# Shaping a nanobody against a Listeria DUF3116 protein

The target, a DUF3116 domain-containing protein from Listeria (possibly one domain of it): MERPTEAVIYQILSRTEDANATMDHLMYERMSFPGAKSFTKNQLLFAVYWLEENEFVFRSTDGRTTRYFRTTKGNAKLAETERIHLNMTK

The starting nanobody: DVQLVESGGGLVQAGGSLRLSCAASGFTFDKGLMYWGRQAPGKGREWVSGIYLSTGVTAYASSVKGRFTISRDNAKNTLYLQMNNLKPEDTALYYCVKVKGGRGVAGLDDDALGYWGQGTQVTVSS

Folding the sequences together gives this model.
């Protein structure tokens, strides 16, 4: 499974602050990610799966809606990617 | 034979604290996911907090972040929920769940995805 870029990790994790991060919301928001011309729904699914496999997010479902909760490890990863993101914009 | 037995609930004044326990048997605390859920009277089930058993990595619903702490003691095969600064809206039946399979899905509405305890009642008076 291919590792997502740090930019993609940042964009996903920054949107999992609260229980409101649903798969449908992330699918919509991906169109705003840097480099979105080539960022497909399948690439988003792989990225989310990779984040889950590494315990950066905790998936929960109520049978209708899947939500993603950032874990303590995910909080640390977000902080790391945020520093990288800010440096890349300078 | 997976069994989960919650304890530690009770009646407490707003601002108080309780520590819930979930005694587990029938599996080892070495992989997979466990979580606490709750159900208030007349409301649907709410996911509260989860933990990856192998690493101890945790997650919290925003409504409890900073007030509740999930933990486990692998030697005792027990999951805990420390609840501080309790509010009347925390009143609910609290239950623990062991997620079936190795990864990633905590199901609030699908008993086939987890083993469930019977729950312990927490009542917070104003």
């Amino acid at each position: 499974m291919e590792r997502p870029t740090e930019a993609v990790i940042y964009q996903i994790l920054s949107r999992t602050e609260d229980a409101n991060a649903t798969m449908d919301h992330l699918m919509y928001e991906r169109m705003s990610f840097p480099g979105a011309k080539s960022f497909t729904k399948n690439q988003l699914l792989f990225a989310v799966y990779w984040l889950e496999e590494n315990e950066f997010v905790f998936r929960s479902t109520d049978g209708r809606t899947t939500r993603y909760f950032r874990t303590t490890k995910g909080n640390a990863k977000l902080a790391e990617t945020e520093r990288i993101h800010l440096n890349m914009t300078k | 034979d997976v069994q989960l037995v919650e304890s530690g609930g009770g009646l407490v004044q707003a601002g108080g604290s309780l520590r819930l326990s979930c005694a587990a048997s029938g599996f080892t605390f070495d992989k997979g996911l466990m979580y606490w859920g709750r159900q208030a009277p007349g409301k649907g089930r709410e996911w509260v907090s989860g933990i990856y058993l192998s690493t101890g990595v945790t997650a919290y619903a925003s409504s409890v972040k900073g007030r509740f702490t999930i933990s486990r003691d692998n030697a005792k095969n027990t999951l805990y929920l420390q609840m501080n600064n309790l509010k009347p809206e925390d009143t609910a039946l609290y239950y623990c769940v062991k997620v079936k399979g190795g990864r990633g899905v905590a199901g609030l509405d699908d008993d086939a995805l987890g083993y469930w305890g019977q729950g312990t009642q927490v009542t917070v008076s104003s």

The site spans target strand residues 57–62 and 69–70, with neighboring loops and helices. Initially, binder L33, W47, Y52 and A59 gather around target F58, while CDR2 and CDR3 make backbone hydrogen bonds to target T72 and T61, respectively.

Every structure, gain, loss and unchanged outcome here is computed, not measured. Numbering runs sequentially along each chain rather than by an antibody scheme, and residues belong to the binder unless marked as the target's.

## CDR2 and the surroundings of target F58

Trial 1: What does G50→H + L108→A do?

Result: Predicted affinity decreases. G50 in CDR2 grazes target F58, while L108 in CDR3 bonds to the backbone of target T61 and rests against target D62. The variant cannot be placed reliably, so neither mutation can be singled out.

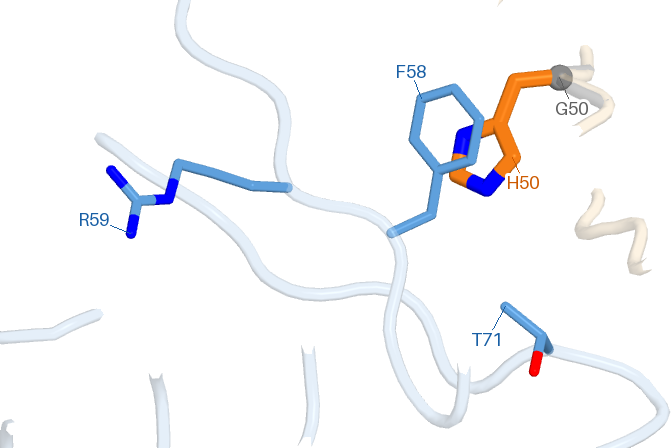
G50→H overlaid on the earlier pose near target F58, with the old side chain gray, the new one orange and target residues blue. Throughout, dashed lines are the polar contacts of just the one model drawn; a bond that most other predictions lack is treated as absent in the text.

Trial 2: How does Y35→F + Y52→W fare?

Result: The variant is predicted to bind worse, and its position is uncertain. Y35 in CDR1 only brushes target F58, but Y52 lies against target E55 and F58 and hydrogen-bonds to the backbone of target V57. Tryptophan, larger and lacking the hydroxyl, may fit this spot poorly.

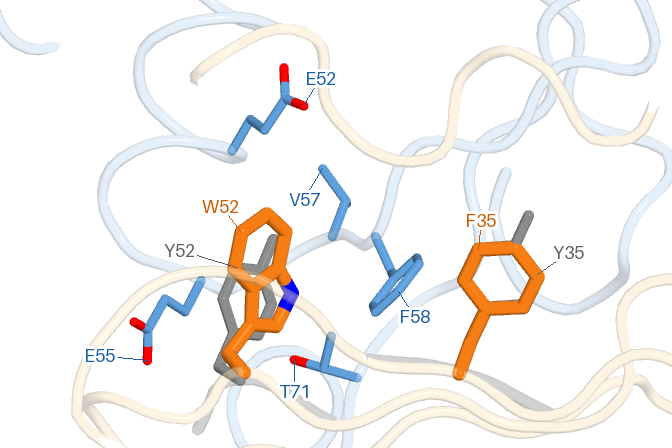
Y35→F + Y52→W overlaid on the earlier pose, beside target E55, V57 and F58.

Trial 3: What about Y52→P + T58→L?

Result: The predicted effect is negative, with no dependable pose. Proline removes the ring and hydroxyl of Y52. T58 binds target T72 through its backbone, which leucine also has, making proline the likelier cause.

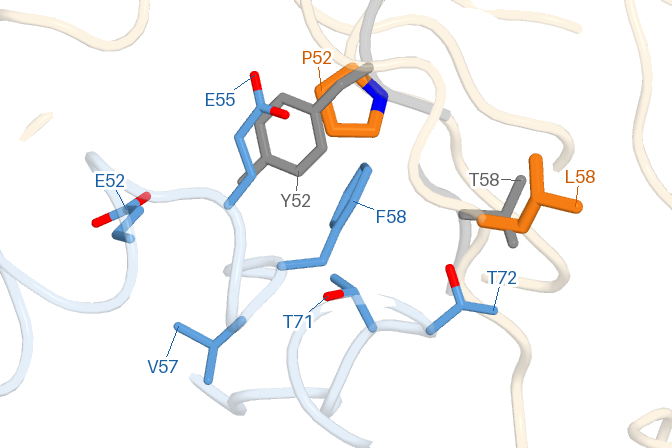
Y52→P + T58→L on the earlier pose, with target V57, F58 and T72.

Trial 4: What follows from I51→F + V57→I?

Result: Predicted affinity is lower. I51 scarcely reaches target F58, and V57 sits against target T71 and K73. Added bulk might crowd CDR2, though the variant's placement is too uncertain to tell.

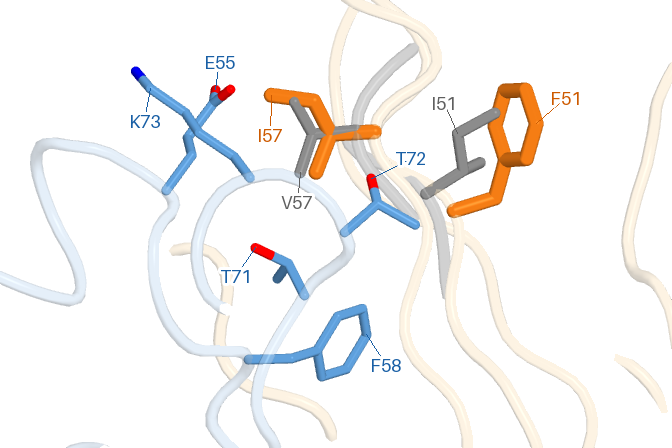
I51→F + V57→I near target F58, T71 and K73.

Trial 5: How does L33→F + Y35→F + T55→D compare?

Result: It is predicted to bind worse, and no clear pose emerges. Both CDR1 positions border target F58, while T55 hydrogen-bonds to target E55. Aspartate could repel that glutamate, but the CDR1 mutations may also contribute.

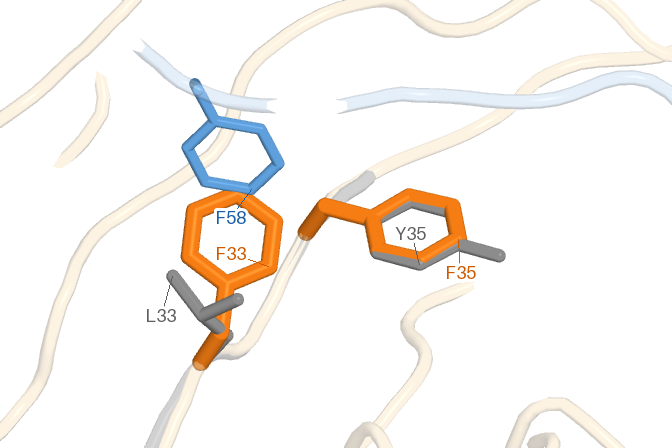
L33→F + Y35→F superimposed on the earlier pose beside target F58.

Trial 6: What happens with T55→S + V57→A?

Result: Predicted affinity increases, and this becomes the working design. S55 keeps the hydrogen bond to target E55, and A57 still meets target T71 and K73. Y52 gains contact with target T71 and S54 bonds to target E55, although W47 and A59 lose some packing and R103 nears the like-charged target R59. Smaller side chains may let CDR2 settle more snugly.

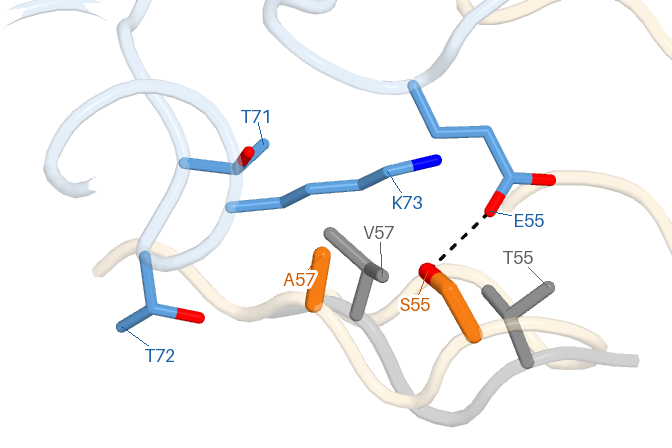
T55→S + V57→A beside target E55, T71 and K73.

## CDR2 and CDR3 along the target strands

Trial 7: What is the effect of S55→T + A57→V + A106→I?

Result: Predicted affinity decreases sharply, and the binder has no reliable placement. A106 nestles against target S60 and makes backbone bonds to target R59 and T61. The variant differs from the starting nanobody only at 106, suggesting that branched isoleucine disrupts this pairing, on top of the cost of undoing trial 6.

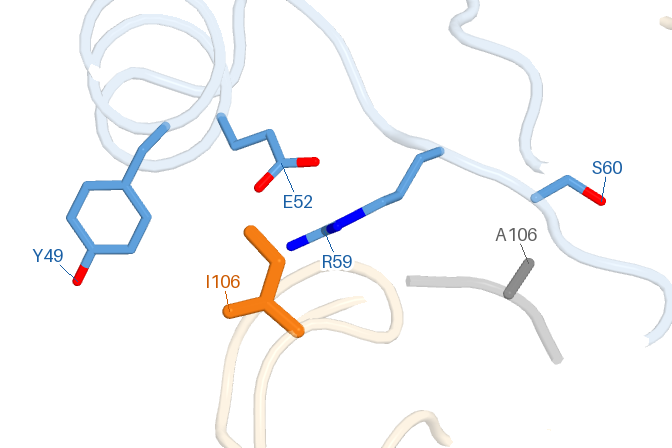
A106→I overlaid on the earlier pose near target R59 and S60.

Trial 8: How does Y52→N + T58→L turn out?

Result: It is predicted to bind far worse, with no trustworthy pose. Y52 spans target E55, V57, F58 and T71, a surface asparagine is probably too small to cover. The backbone bonds from position 58 to target T72 should not require threonine.

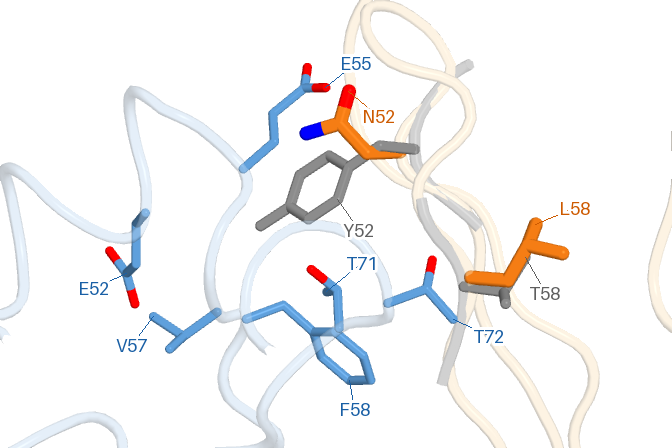
Y52→N + T58→L on the earlier pose, with target E55, F58 and T72.

Trial 9: And S54→R + T58→L?

Result: The predicted effect is positive, and both mutations are kept. L58 preserves the backbone bonds to target T72 and adds packing there. R54 trades a hydrogen bond to target E55 for packing, perhaps helped by their opposite charges. Leucine's acceptance here points to the loss of Y52 as the problem in trials 3 and 8.

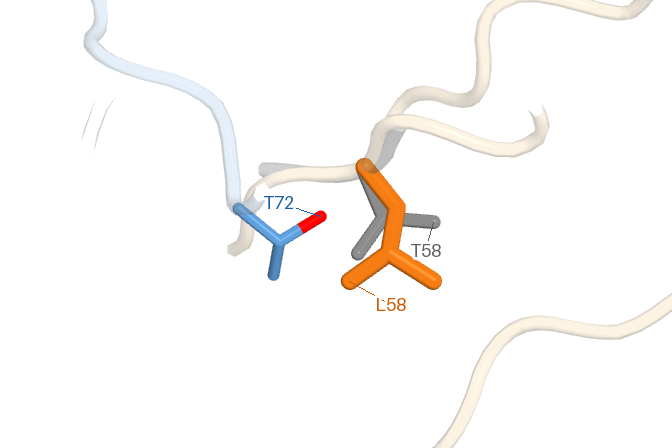
T58→L beside target T72.

Trial 10: What does R103→Y + L108→N do?

Result: Predicted affinity is lower. Position 103 exchanges its hydrogen bond to target Y49 for bonds to target E53 and E55. Meanwhile, N108 loses the backbone bond to target T61, and G104 loses its own to target R59. The new side-chain bonds apparently do not compensate for weaker backbone pairing.

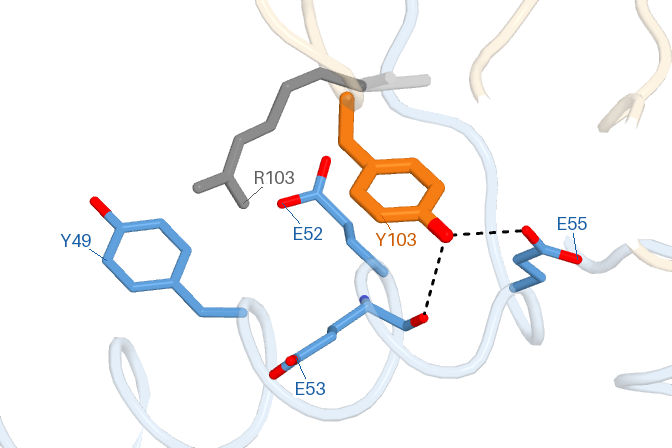
R103→Y among target Y49, E53 and E55.

Trial 11: How does L33→I + A106→S + G107→R fare?

Result: It is predicted to bind better and becomes the working design. I33 stays against target F58, S106 retains the backbone bonds to target R59 and T61, and R107 leans on target T61, which glycine hardly reaches. A59 gains packing with target F69 and T71, as does S62 with target D18, while A57 eases off target K73. Broader packing may explain the gain, but no mutation is isolated.

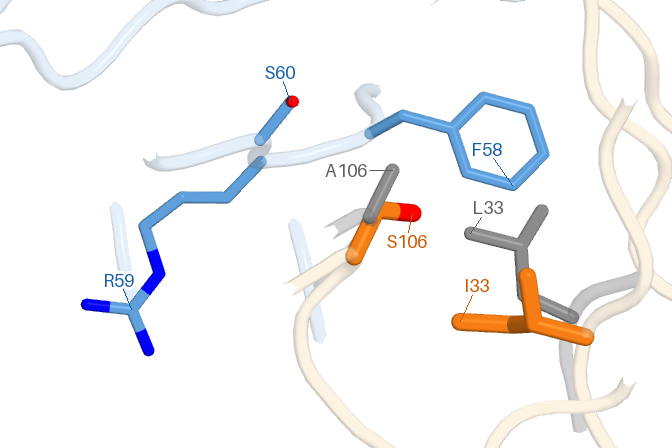
L33→I + A106→S with target F58, R59 and S60.

Trial 12: What comes of V105→L + S106→P?

Result: Predicted affinity decreases. Position 105 leaves target R59 and only skims target Y49, while P106 holds no lasting contact. Proline lacks a backbone NH, which plausibly undermines the pairing with target R59 and T61.

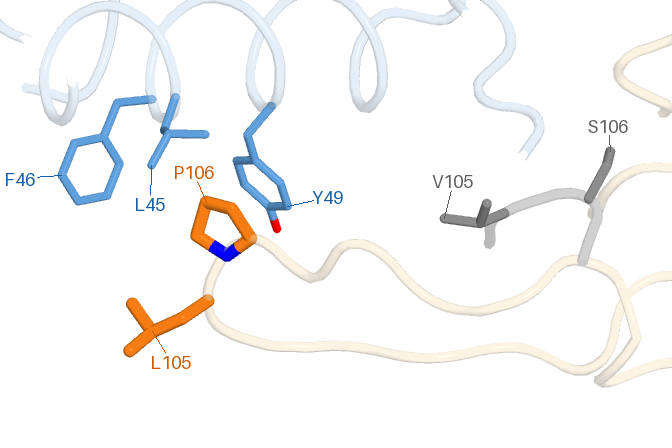
V105→L + S106→P near target L45, F46 and Y49, with the old binder overlaid on the new pose.

Trial 13: What about Y52→T + R103→K?

Result: The predicted effect is strongly negative. T52 bonds to target E55 and touches target F58, but loses target V57 and T71. K103 keeps the charge yet lets go of target Y49. The binder shifts, bringing R54 near the similarly positive target K73. This again suggests that Y52 is an anchor, though K103 may share responsibility.

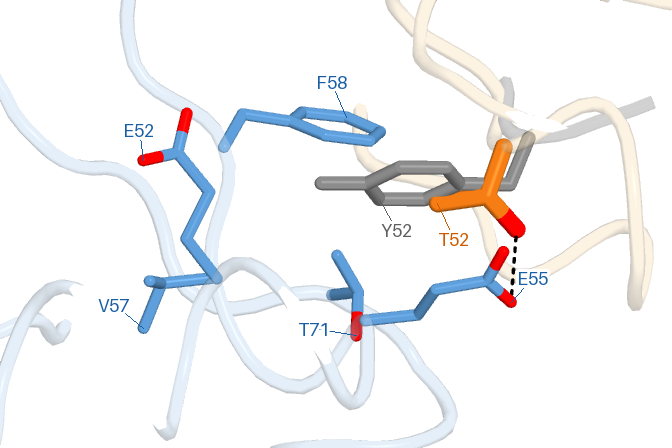
Y52→T with target E55, V57, F58 and T71.

Trial 14: How does R107→N + L108→N compare?

Result: The variant is predicted to bind worse. N107 loses contact with target T61. N108 still touches target T61 and D62, but neither it nor S106 keeps its backbone bond to target T61. These side chains may therefore help hold the CDR3 backbone in place.

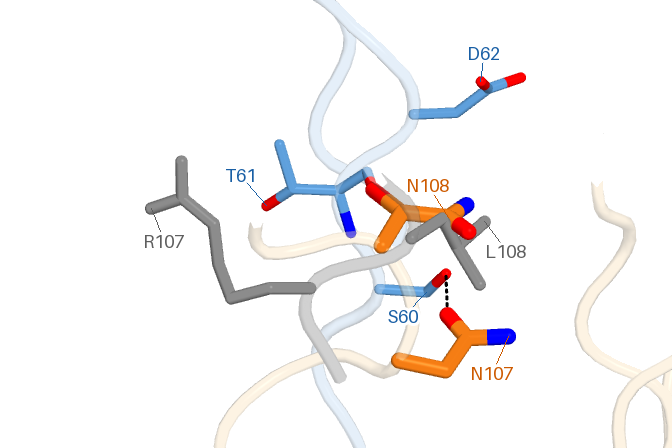
R107→N + L108→N beside target S60, T61 and D62.

## Around target F58, F69 and D62

Trial 15: What happens with S55→N + A59→L?

Result: Predicted affinity is much lower, and the pose is unresolved. S55 bonds to target E55, while A59 fits among target F58, F69 and T71. Leucine may overfill that space, and asparagine may disturb the hydrogen bond.

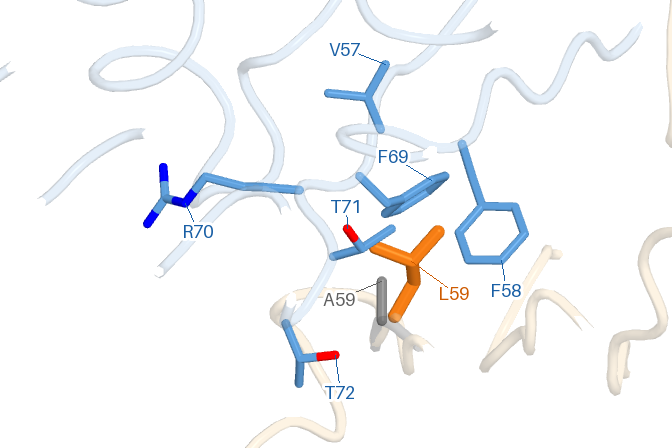
A59→L overlaid on the earlier pose among target F58, F69 and T71.

Trial 16: What does G50→M + L108→N do?

Result: Predicted affinity is about unchanged, so the working design stays. M50 and V105 gain packing against target F58, and V105 adds a backbone bond to target R59. However, I33 leaves target F58 and N108 loses the bond to target T61. Gains and losses may cancel, and position 50 evidently can accommodate a flexible side chain.

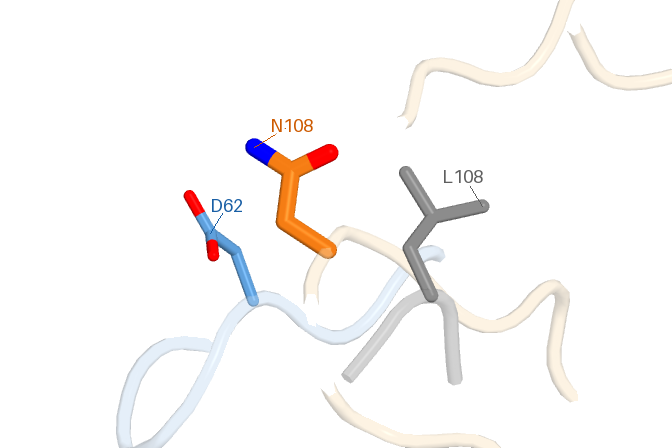
L108→N near target D62, with the old binder overlaid on the new pose.

Trial 17: How does I51→L + A57→L turn out?

Result: Predicted affinity decreases greatly, with no credible placement. I51 grazes target F58, and A57 lightly touches target residues including T71 and K73. Such faint contacts explain little, although trials 4 and 6 are also consistent with a preference for a small residue at 57.

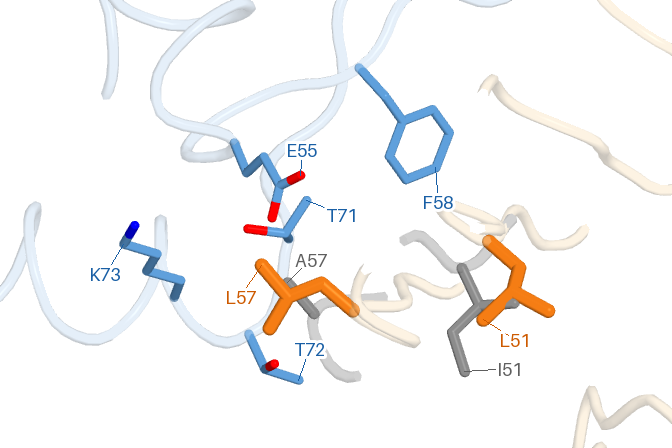
I51→L + A57→L near target F58, T71 and K73.

Trial 18: What follows from R103→S + S106→Y + L108→A?

Result: The predicted effect is negative. S103 no longer reaches target Y49, while Y106 and A108 give up their backbone bonds and merely brush target R59 and T61, respectively. CDR3 appears to loosen along its length, with no single mutation clearly responsible.

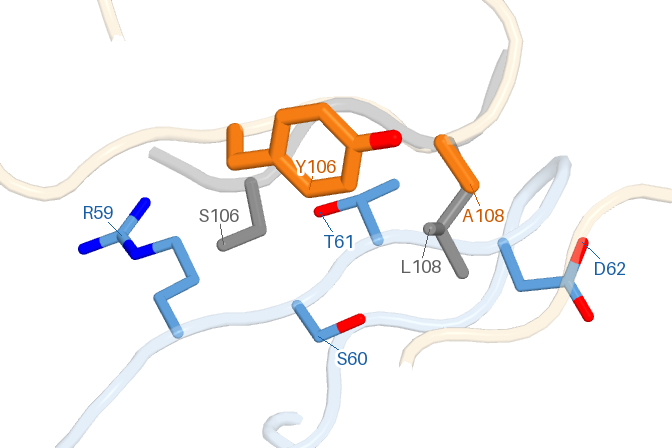
S106→Y + L108→A along target R59, S60, T61 and D62.

Trial 19: What is the effect of A59→Y + R103→Y + L108→K?

Result: The variant is predicted to bind far worse and cannot be positioned with confidence. Tyrosine may be too large for the space A59 occupies beside target F58 and F69. The other mutations also replace residues that contact target Y49, T61 and D62, so the cause remains open.

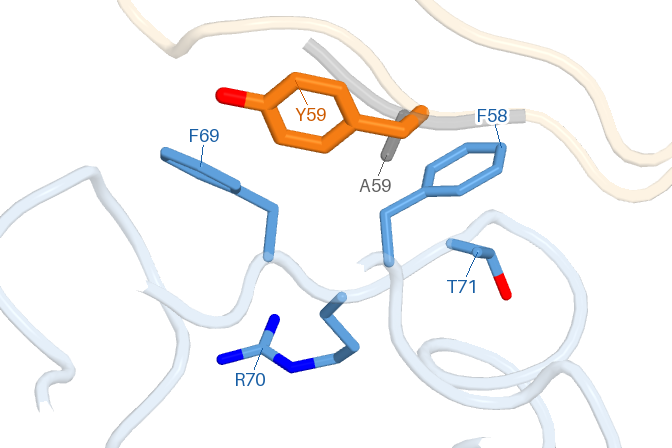
A59→Y among target F58, F69 and T71.

## The whole interface

The best design comes from trial 11 and carries L33→I + S54→R + T55→S + V57→A + T58→L + A106→S + G107→R. It is predicted to bind far better than the starting nanobody, with moderate confidence in the modelled interface.

Its sequence: DVQLVESGGGLVQAGGSLRLSCAASGFTFDKGIMYWGRQAPGKGREWVSGIYLRSGALAYASSVKGRFTISRDNAKNTLYLQMNNLKPEDTALYYCVKVKGGRGVSRLDDDALGYWGQGTQVTVSS

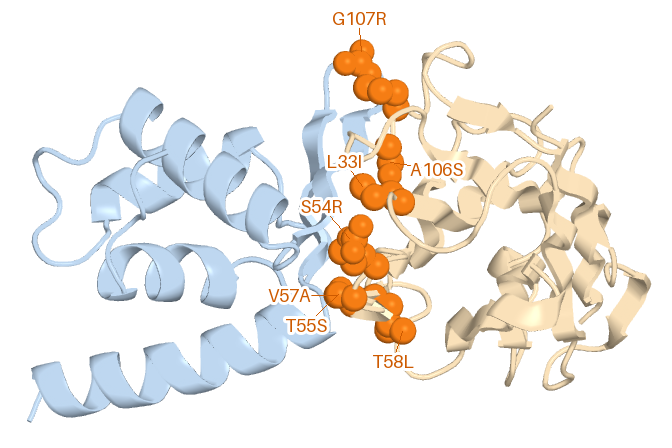
The final complex, with the target pale blue, the binder pale orange and side chains that differ from the start as orange spheres.

The predictions favor a hydrophobic cluster around target F58, built from I33, W47, Y52 and A59. Tyrosine suits 52, offering both a broad ring and a hydrogen bond to the backbone of target V57. Elsewhere in CDR2, they favor a small hydroxyl residue at 55 for target E55, alanine at 57 and 59, and leucine at 58 against target T72, alongside arginine at 54.

In CDR3, they favor backbone pairing with target R59 and T61, supported by a small residue at 106, arginine at 107 and leucine at 108, with R103 resting on target Y49.

They disfavor replacing Y52, enlarging 57 or 59, placing an acid at 55, and putting proline or bulk at 106. Because the mutations come in combinations, these preferences for individual positions remain inferences.